Mutating a nanobody against a Terribacillus GntR-type protein

The nanobody covered a mostly helical surface on an HTH GntR-type domain-containing protein from Terribacillus. One helix presented a small hydrophobic patch among glutamates and arginines, and the helices beside it added lysines and more glutamates.

The target sequence was: MIEISIYKEVAEDIKRKIISGKYDPGQQLQSILSLAELYNVNKNTVQMALVNLREEELVITVRGKGNFVTDSIEKIELIKECEKRRRYEEFLRAMSKLGYNDKSIQAEIEVHLKRHG

The starting nanobody was: QVQLQESGGGLVQPGGSLRLSCAASGRTLSSPLDGWFRQAPGKGREFVASIWEDGSGTDYTDSVKGRFTISRDNAKNTMYLQMNNLKPEDTATYYCARVDYDPDDPYPDYKLHWGQGTQVTVSS

The two are predicted to dock like this:
Amino acid sequence: MIEISIYKEVAEDIKRKIISGKYDPGQQLQSILSLAELYNVNKNTVQMALVNLREEELVITVRGKGNFVTDSIEKIELIKECEKRRRYEEFLRAMSKLGYNDKSIQAEIEVHLKRHG
Amino acid sequence: QVQLQESGGGLVQPGGSLRLSCAASGRTLSSPLDGWFRQAPGKGREFVASIWEDGSGTDYTDSVKGRFTISRDNAKNTMYLQMNNLKPEDTATYYCARVDYDPDDPYPDYKLHWGQGTQVTVSS
């Protein structure tokens, strides 16, 4: 268990909340201490995750006020489209390895969506 | 560092056409998604069109469907927006954008690059 991957998992979860809209554009994030408690990690891990998100320009630090979600709606939407494509391709690849073709994948999705309500 | 330069803006009459270009220079990672946004005075920036690097898909905002066509020439590292049947509401500063990321990375670091904008004015 190496801490390098833990901070990336924290950063990914925060990113997911940003692109899903659970965190609003421009919203203030919880404090570093609160995030450390929420994720059950040390403060250094949260700081590394926030550095990663700032390098991606998804989080902005305002001196004396804390960390905020970017207010760039256009950046959030573009990243969301990239994530959507990545997950879609991953799903199609996984289903193809199970022997499904495009027609049978479409049929399975339609059945699932009817039950998932 | 990726640098984006728009060109092709200008003044055009309603019903006219313009072709915008976005030339990219520099390269650090694969660039799987490019797009166009626009911003009219006093309004927020809105999505116009997007295209995947491999040409597999395009997307358009409803108000431009059937009138605008996005394309790319990967040999020239250039993206285009062909705008036909222009209307006064298309008046805006148009910005190109590029998202760089490594598609094989399970935790991708999305790098968003913006151009500086080109003005399109549609008036009689």

All structures and binding effects described here were predicted by computation, and none was measured. Residues are numbered sequentially along each chain, without an antibody numbering scheme.

At the outset, the binder's Leu33, Phe37, Trp52, Val99, Tyr101 and Leu112 gathered around the target's Leu78 and Cys82. The binder's Asp54 formed a salt bridge with target Arg85, while CDR3 residues 107 to 110 reached across to the neighbouring helices. Each mutant was made from, and compared with, the best design so far, which I call the incumbent.

For binding to the target, D109H in CDR3 was predicted to be beneficial. The aspartate had sat close to the target's Glu55 and Glu56, putting negative charges together. Histidine lay against both glutamates and hydrogen-bonded to target Asn52. Relief of repulsion probably contributed, and the mutant became the incumbent even though the binder's Tyr107 lost touch with target Glu12.

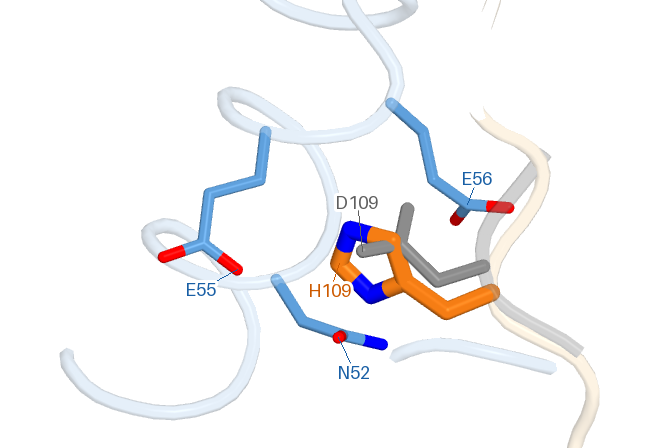
D109H beside target Asn52, Glu55 and Glu56, with the old side chain in gray, the new one in orange and target residues in blue. Only one of the repeated predictions is pictured each time, with dashes for its possible hydrogen bonds; a bond that most other predictions lack is treated as absent in the text.

Relative to that incumbent, P108S, next door in CDR3, seemed in the model to favor complex formation. Proline had rested against target Arg86 and hydrogen-bonded through its backbone to Lys15. Serine brought a hydroxyl and a backbone NH, which proline lacks, and bonded to the target's Glu12 and Lys15 through both side chain and backbone. That plausibly outweighed the loss of the bond from binder His109 to target Asn52. Ser108 was carried forward.

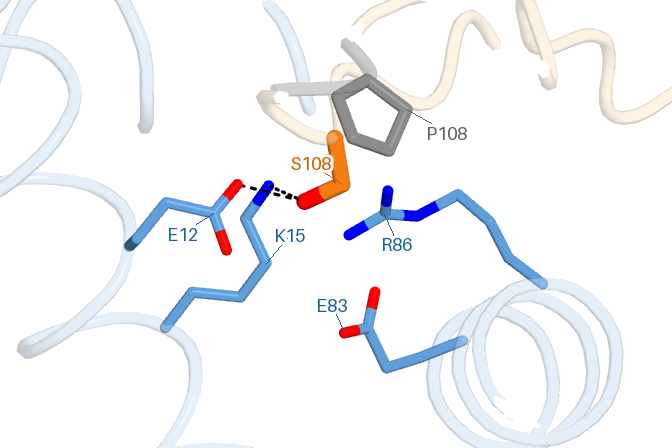
P108S with target Glu12, Lys15, Glu83 and Arg86.

After S108M, the binder was expected to show a large loss in affinity. No reliable bound arrangement emerged, so there were no new contacts to inspect. Methionine is longer than serine and has no hydroxyl to offer target Glu12 and Lys15, so I suspect a poor fit in this charged spot. Serine stayed.

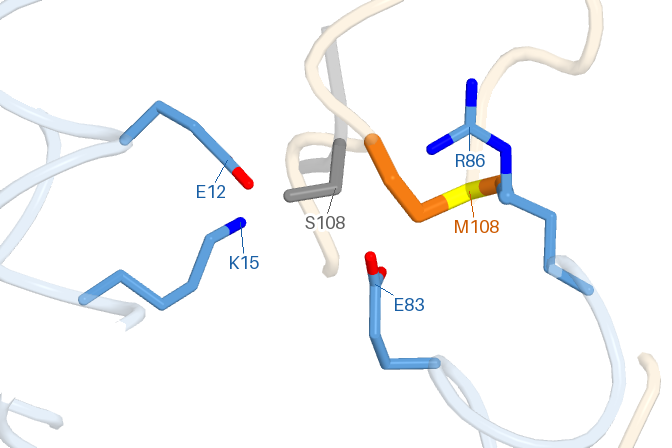
S108M with target Glu12, Lys15, Glu83 and Arg86.

S56R/P106D/Y107E appeared strongly detrimental to predicted binding and was discarded. In the incumbent, Ser56 of CDR2 had hydrogen-bonded to target Arg85, while in CDR3 Pro106 grazed target Arg86 and Tyr107 lay on target Lys8 and Glu9. The mutant could not be placed with confidence. An arginine near Arg85 or a glutamate near Glu9 might be repelled, but the three mutations were not separated.

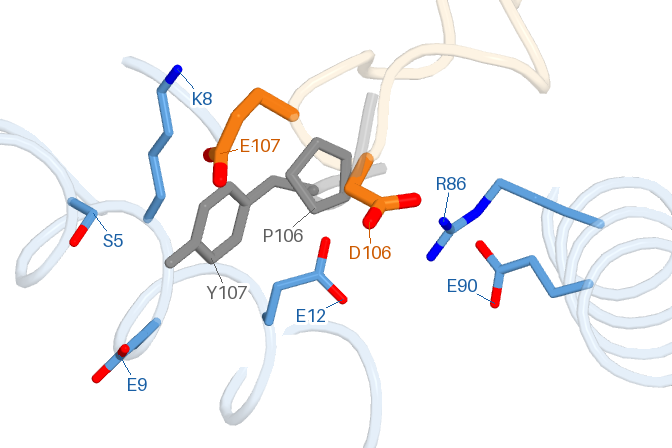
Y107E and P106D, overlaid on the incumbent's pose, with target Ser5, Lys8, Glu9, Glu12, Arg86 and Glu90.

The calculation placed P106H/S108T/Y110N, all in CDR3, far below the incumbent, which was retained. This complex was also too uncertain to read. The binder's Tyr110 had covered the target's Ile79, Cys82 and Glu83 and hydrogen-bonded to Glu83 and Arg86, a reach that asparagine could hardly match. Threonine's extra methyl at 108 or the histidine at 106 may also have contributed.

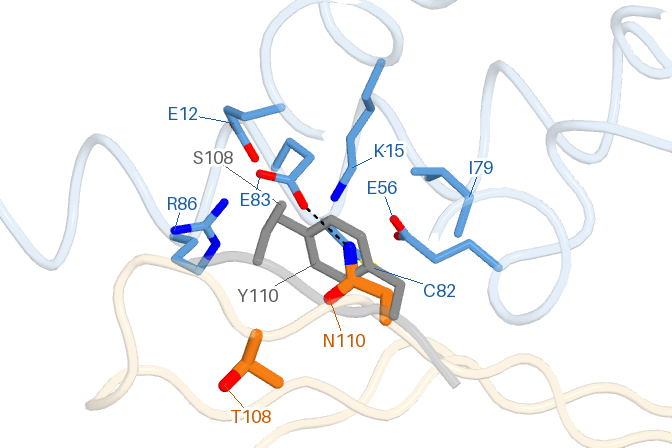
Y110N and S108T with target Glu12, Lys15, Glu56, Ile79, Cys82, Glu83 and Arg86.

L33I/S56D/S108Y was predicted to weaken binding greatly and was dropped. It reshaped the CDR1 leucine that touched target Leu78 and Cys82, put an acid near target Arg85, and replaced Ser108 with a large ring. No dependable pose resulted. Crowding at 108 would agree with the methionine result, although this mutant did not isolate it.

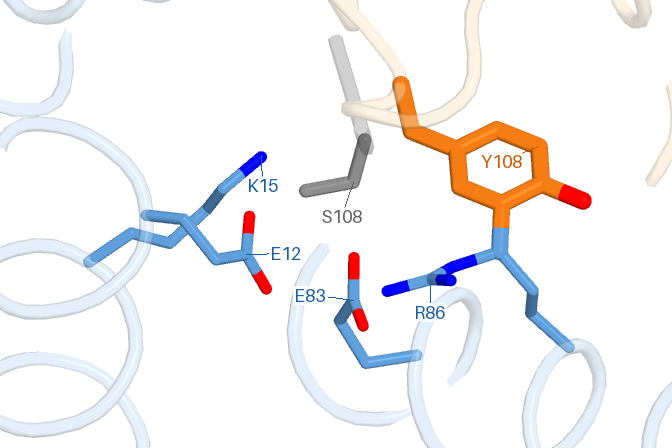
S108Y with target Glu12, Lys15, Glu83 and Arg86.

For target binding, P32F/G57E/P106Y was computed to be beneficial. Binder positions 32 in CDR1 and 57 in CDR2 made no lasting target contact before or after. At 106, where proline had only brushed target Arg86, tyrosine reached Ile2 in the target's N-terminal loop and made a backbone hydrogen bond to Arg86. The binder's Glu53 also gained a salt bridge to target Arg85, while its Asp105 and His109 lost hydrogen bonds to target Arg86 and Glu55, respectively. The added hydrophobic contact is an appealing explanation, but the credit belongs to the set, and all three mutations entered the incumbent.

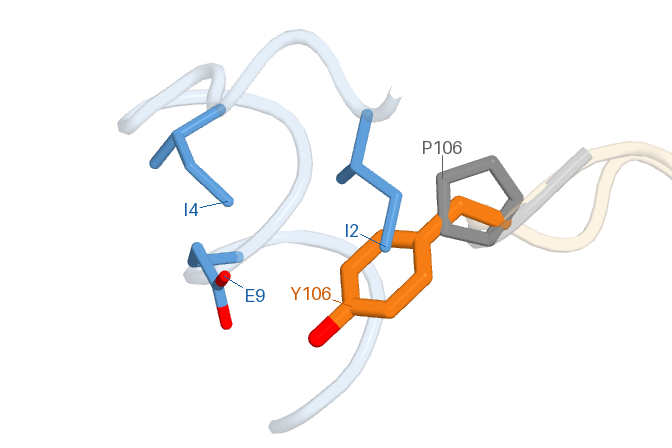
P106Y with target Ile2, Ile4 and Glu9.

G55A in CDR2 seemed to leave modelled complex formation essentially unaffected. Neither glycine nor alanine engaged the target consistently, so the methyl presumably had little to gain or disturb. The neighbouring binder Ser56 recovered a hydrogen bond to target Arg85 that had lapsed, with no evident benefit. The incumbent kept its glycine.

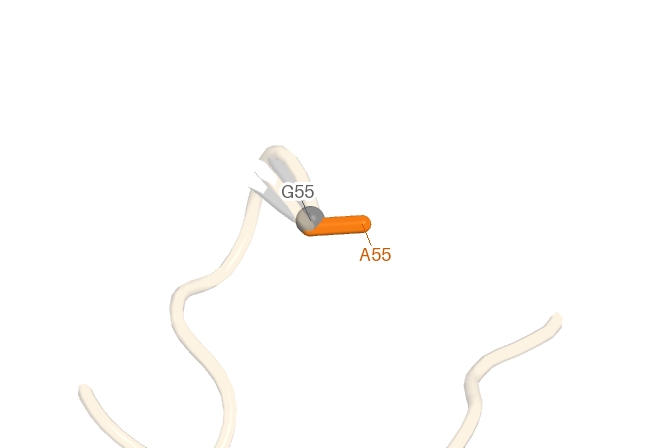
G55A, with no target residue near enough to be drawn.

With S108K, the binder was expected to lose a great deal of affinity. Lysine kept the backbone bond to target Lys15, but lost serine's side-chain bond to it and all bonding to Glu12. It also brought a positive charge close to target Arg86, which lost its contact with binder Tyr101. Lost bonds and repulsion together seem the likely cause, and Ser108 remained.

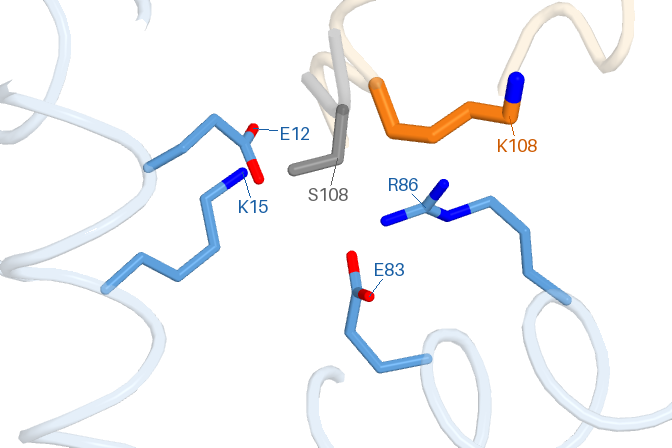
S108K with target Glu12, Lys15, Glu83 and Arg86.

Y110F appeared detrimental to binding in the prediction. Phenylalanine still covered the target's Ile79, Cys82 and Glu83 and kept the backbone bond to Glu56, but the hydrogen bonds to Glu83 and Arg86 disappeared. Elsewhere, binder Phe32 moved onto the target and binder Glu53 lost its salt bridge. Since the mutation removed only a hydroxyl, that group apparently mattered beyond the ring's packing. Tyrosine was kept.

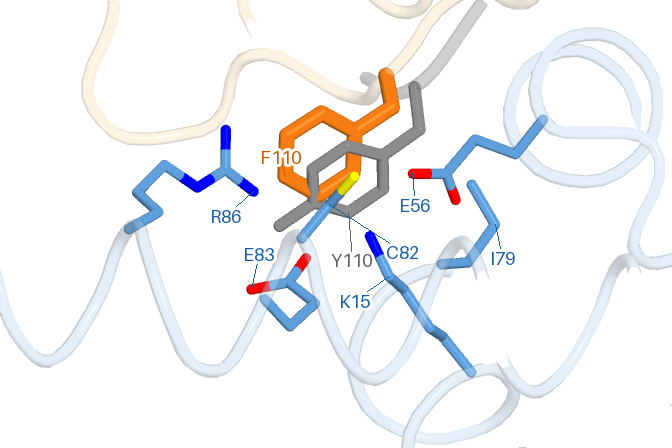
Y110F with target Lys15, Glu56, Ile79, Cys82, Glu83 and Arg86.

The reversion H109D was computed to fall far below the incumbent and was rejected. Where histidine had rested on the target's Glu55 and Glu56, aspartate again put its charge beside Glu56. The binder's Tyr106 and Tyr107 also lost contacts with target Ile2 and Ser5, suggesting that the mismatch disturbed the seating of the loop.

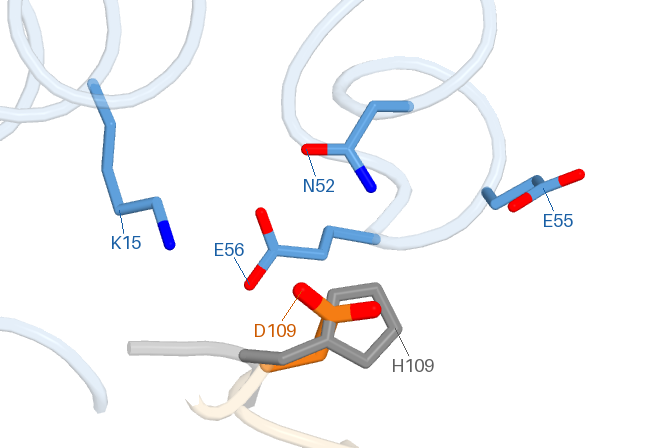
H109D with target Lys15, Asn52, Glu55 and Glu56.

H109P was predicted to weaken binding sharply, so histidine stayed. Proline touched the target's Asn52, Glu55 and Glu56 without any charge conflict, yet the same Ile2 and Ser5 contacts vanished, as did that between binder Tyr101 and target Cys82. Simply avoiding an acid was evidently insufficient. Histidine's polar ring may suit the glutamates, or proline may constrain the backbone unfavorably.

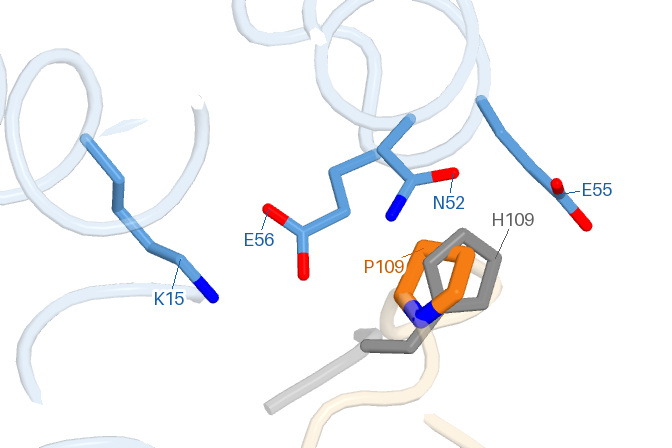
H109P with target Lys15, Asn52, Glu55 and Glu56.

For predicted binding, D34M/P103A/L112T was roughly neutral and was not adopted. Binder position 34 in CDR1 stayed clear of the target. In CDR3, alanine at 103 skimmed target Arg93 as proline had, and threonine at 112 took over leucine's contact with target Lys75. The binder's Trp114 gained a contact with target Leu78 while its Glu53 salt bridge was lost. These positions looked tolerant, although opposing effects could have cancelled.

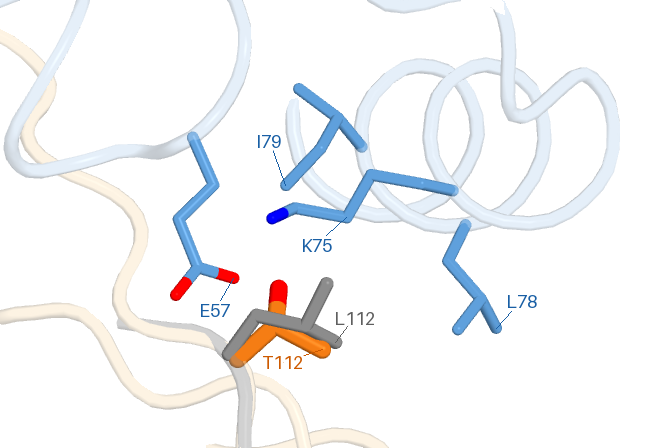
L112T with target Glu57, Lys75, Leu78 and Ile79.

Relative to the incumbent, Y106P/S108P/H109D seemed in the model to disfavor complex formation and was set aside. Restoring the original CDR3 gave up the contact with target Ile2 and the bonds from position 108 to target Glu12, and returned an acid to the neighbourhood of target Glu56. The setback was milder than for H109D alone. The contacts did not explain that, but it suggests that mutations in this loop are not additive.

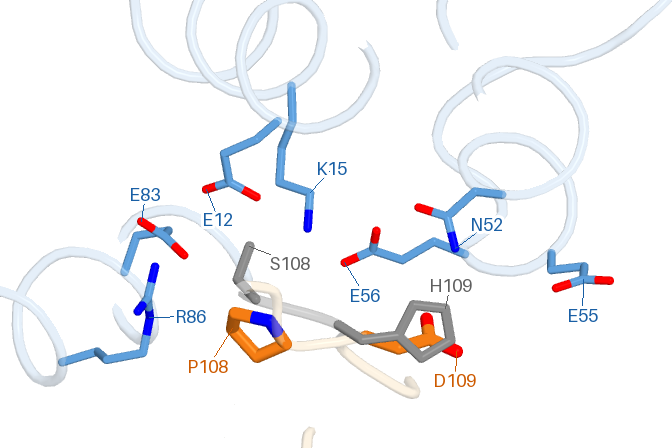
S108P and H109D with target Glu12, Lys15, Asn52, Glu55, Glu56, Glu83 and Arg86.

After W52V in CDR2, the binder was expected to show a loss in affinity. Tryptophan had spanned the target's Glu81, Cys82 and Arg85, whereas valine reached only Arg85. The salt bridges from binder Glu53 and Asp54 to that arginine were lost too. New ones, from binder Glu57 to target Arg85 and from binder Asp104 to target Arg93, apparently could not compensate. The tryptophan was retained.

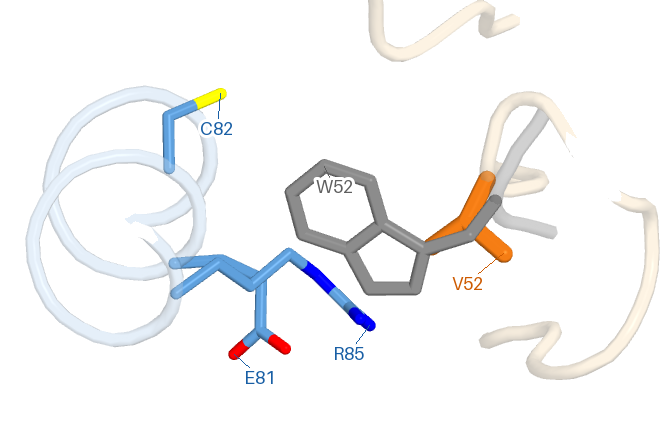
W52V with target Glu81, Cys82 and Arg85.

The best design overall therefore carried P32F/G57E/P106Y/P108S/D109H. It was predicted to bind far better than the starting nanobody, with moderate confidence in the modelled interface.

Its sequence was: QVQLQESGGGLVQPGGSLRLSCAASGRTLSSFLDGWFRQAPGKGREFVASIWEDGSETDYTDSVKGRFTISRDNAKNTMYLQMNNLKPEDTATYYCARVDYDPDDYYSHYKLHWGQGTQVTVSS

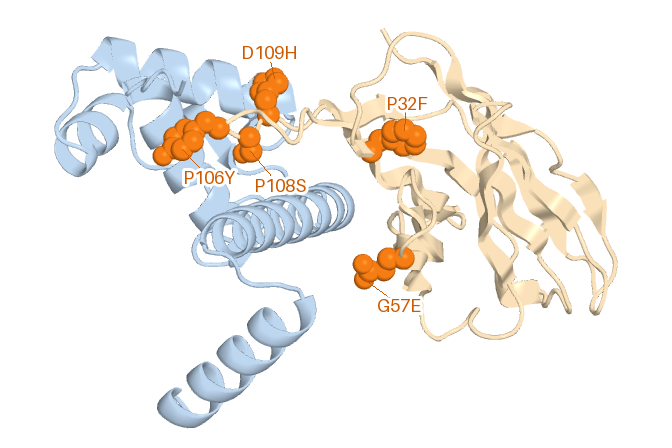
The whole final complex, with the target in pale blue, the binder in pale orange and the side chains that differ from the start as orange spheres.

Taken together, the predictions favor a binder that covers the target's Leu78, Ile79 and Cys82 with hydrophobic side chains and matches the charges around them. At binder position 110 they favor tyrosine, with its ring on that patch and its hydroxyl available to target Glu83 and Arg86. At 52 they favor the broad ring of tryptophan, with nearby acids facing target Arg85. Position 108 appears to need a small hydrogen-bonding residue, serine, for target Glu12 and Lys15, and histidine was the best residue tried at 109, beside target Glu55 and Glu56. Tyrosines at 106 and 107 extended the interface to the target's N-terminus, though neither was tested alone. The changes to avoid, on these predictions, are long or positively charged side chains at 108, aspartate or proline at 109, loss of the hydroxyl at 110, and a small side chain at 52.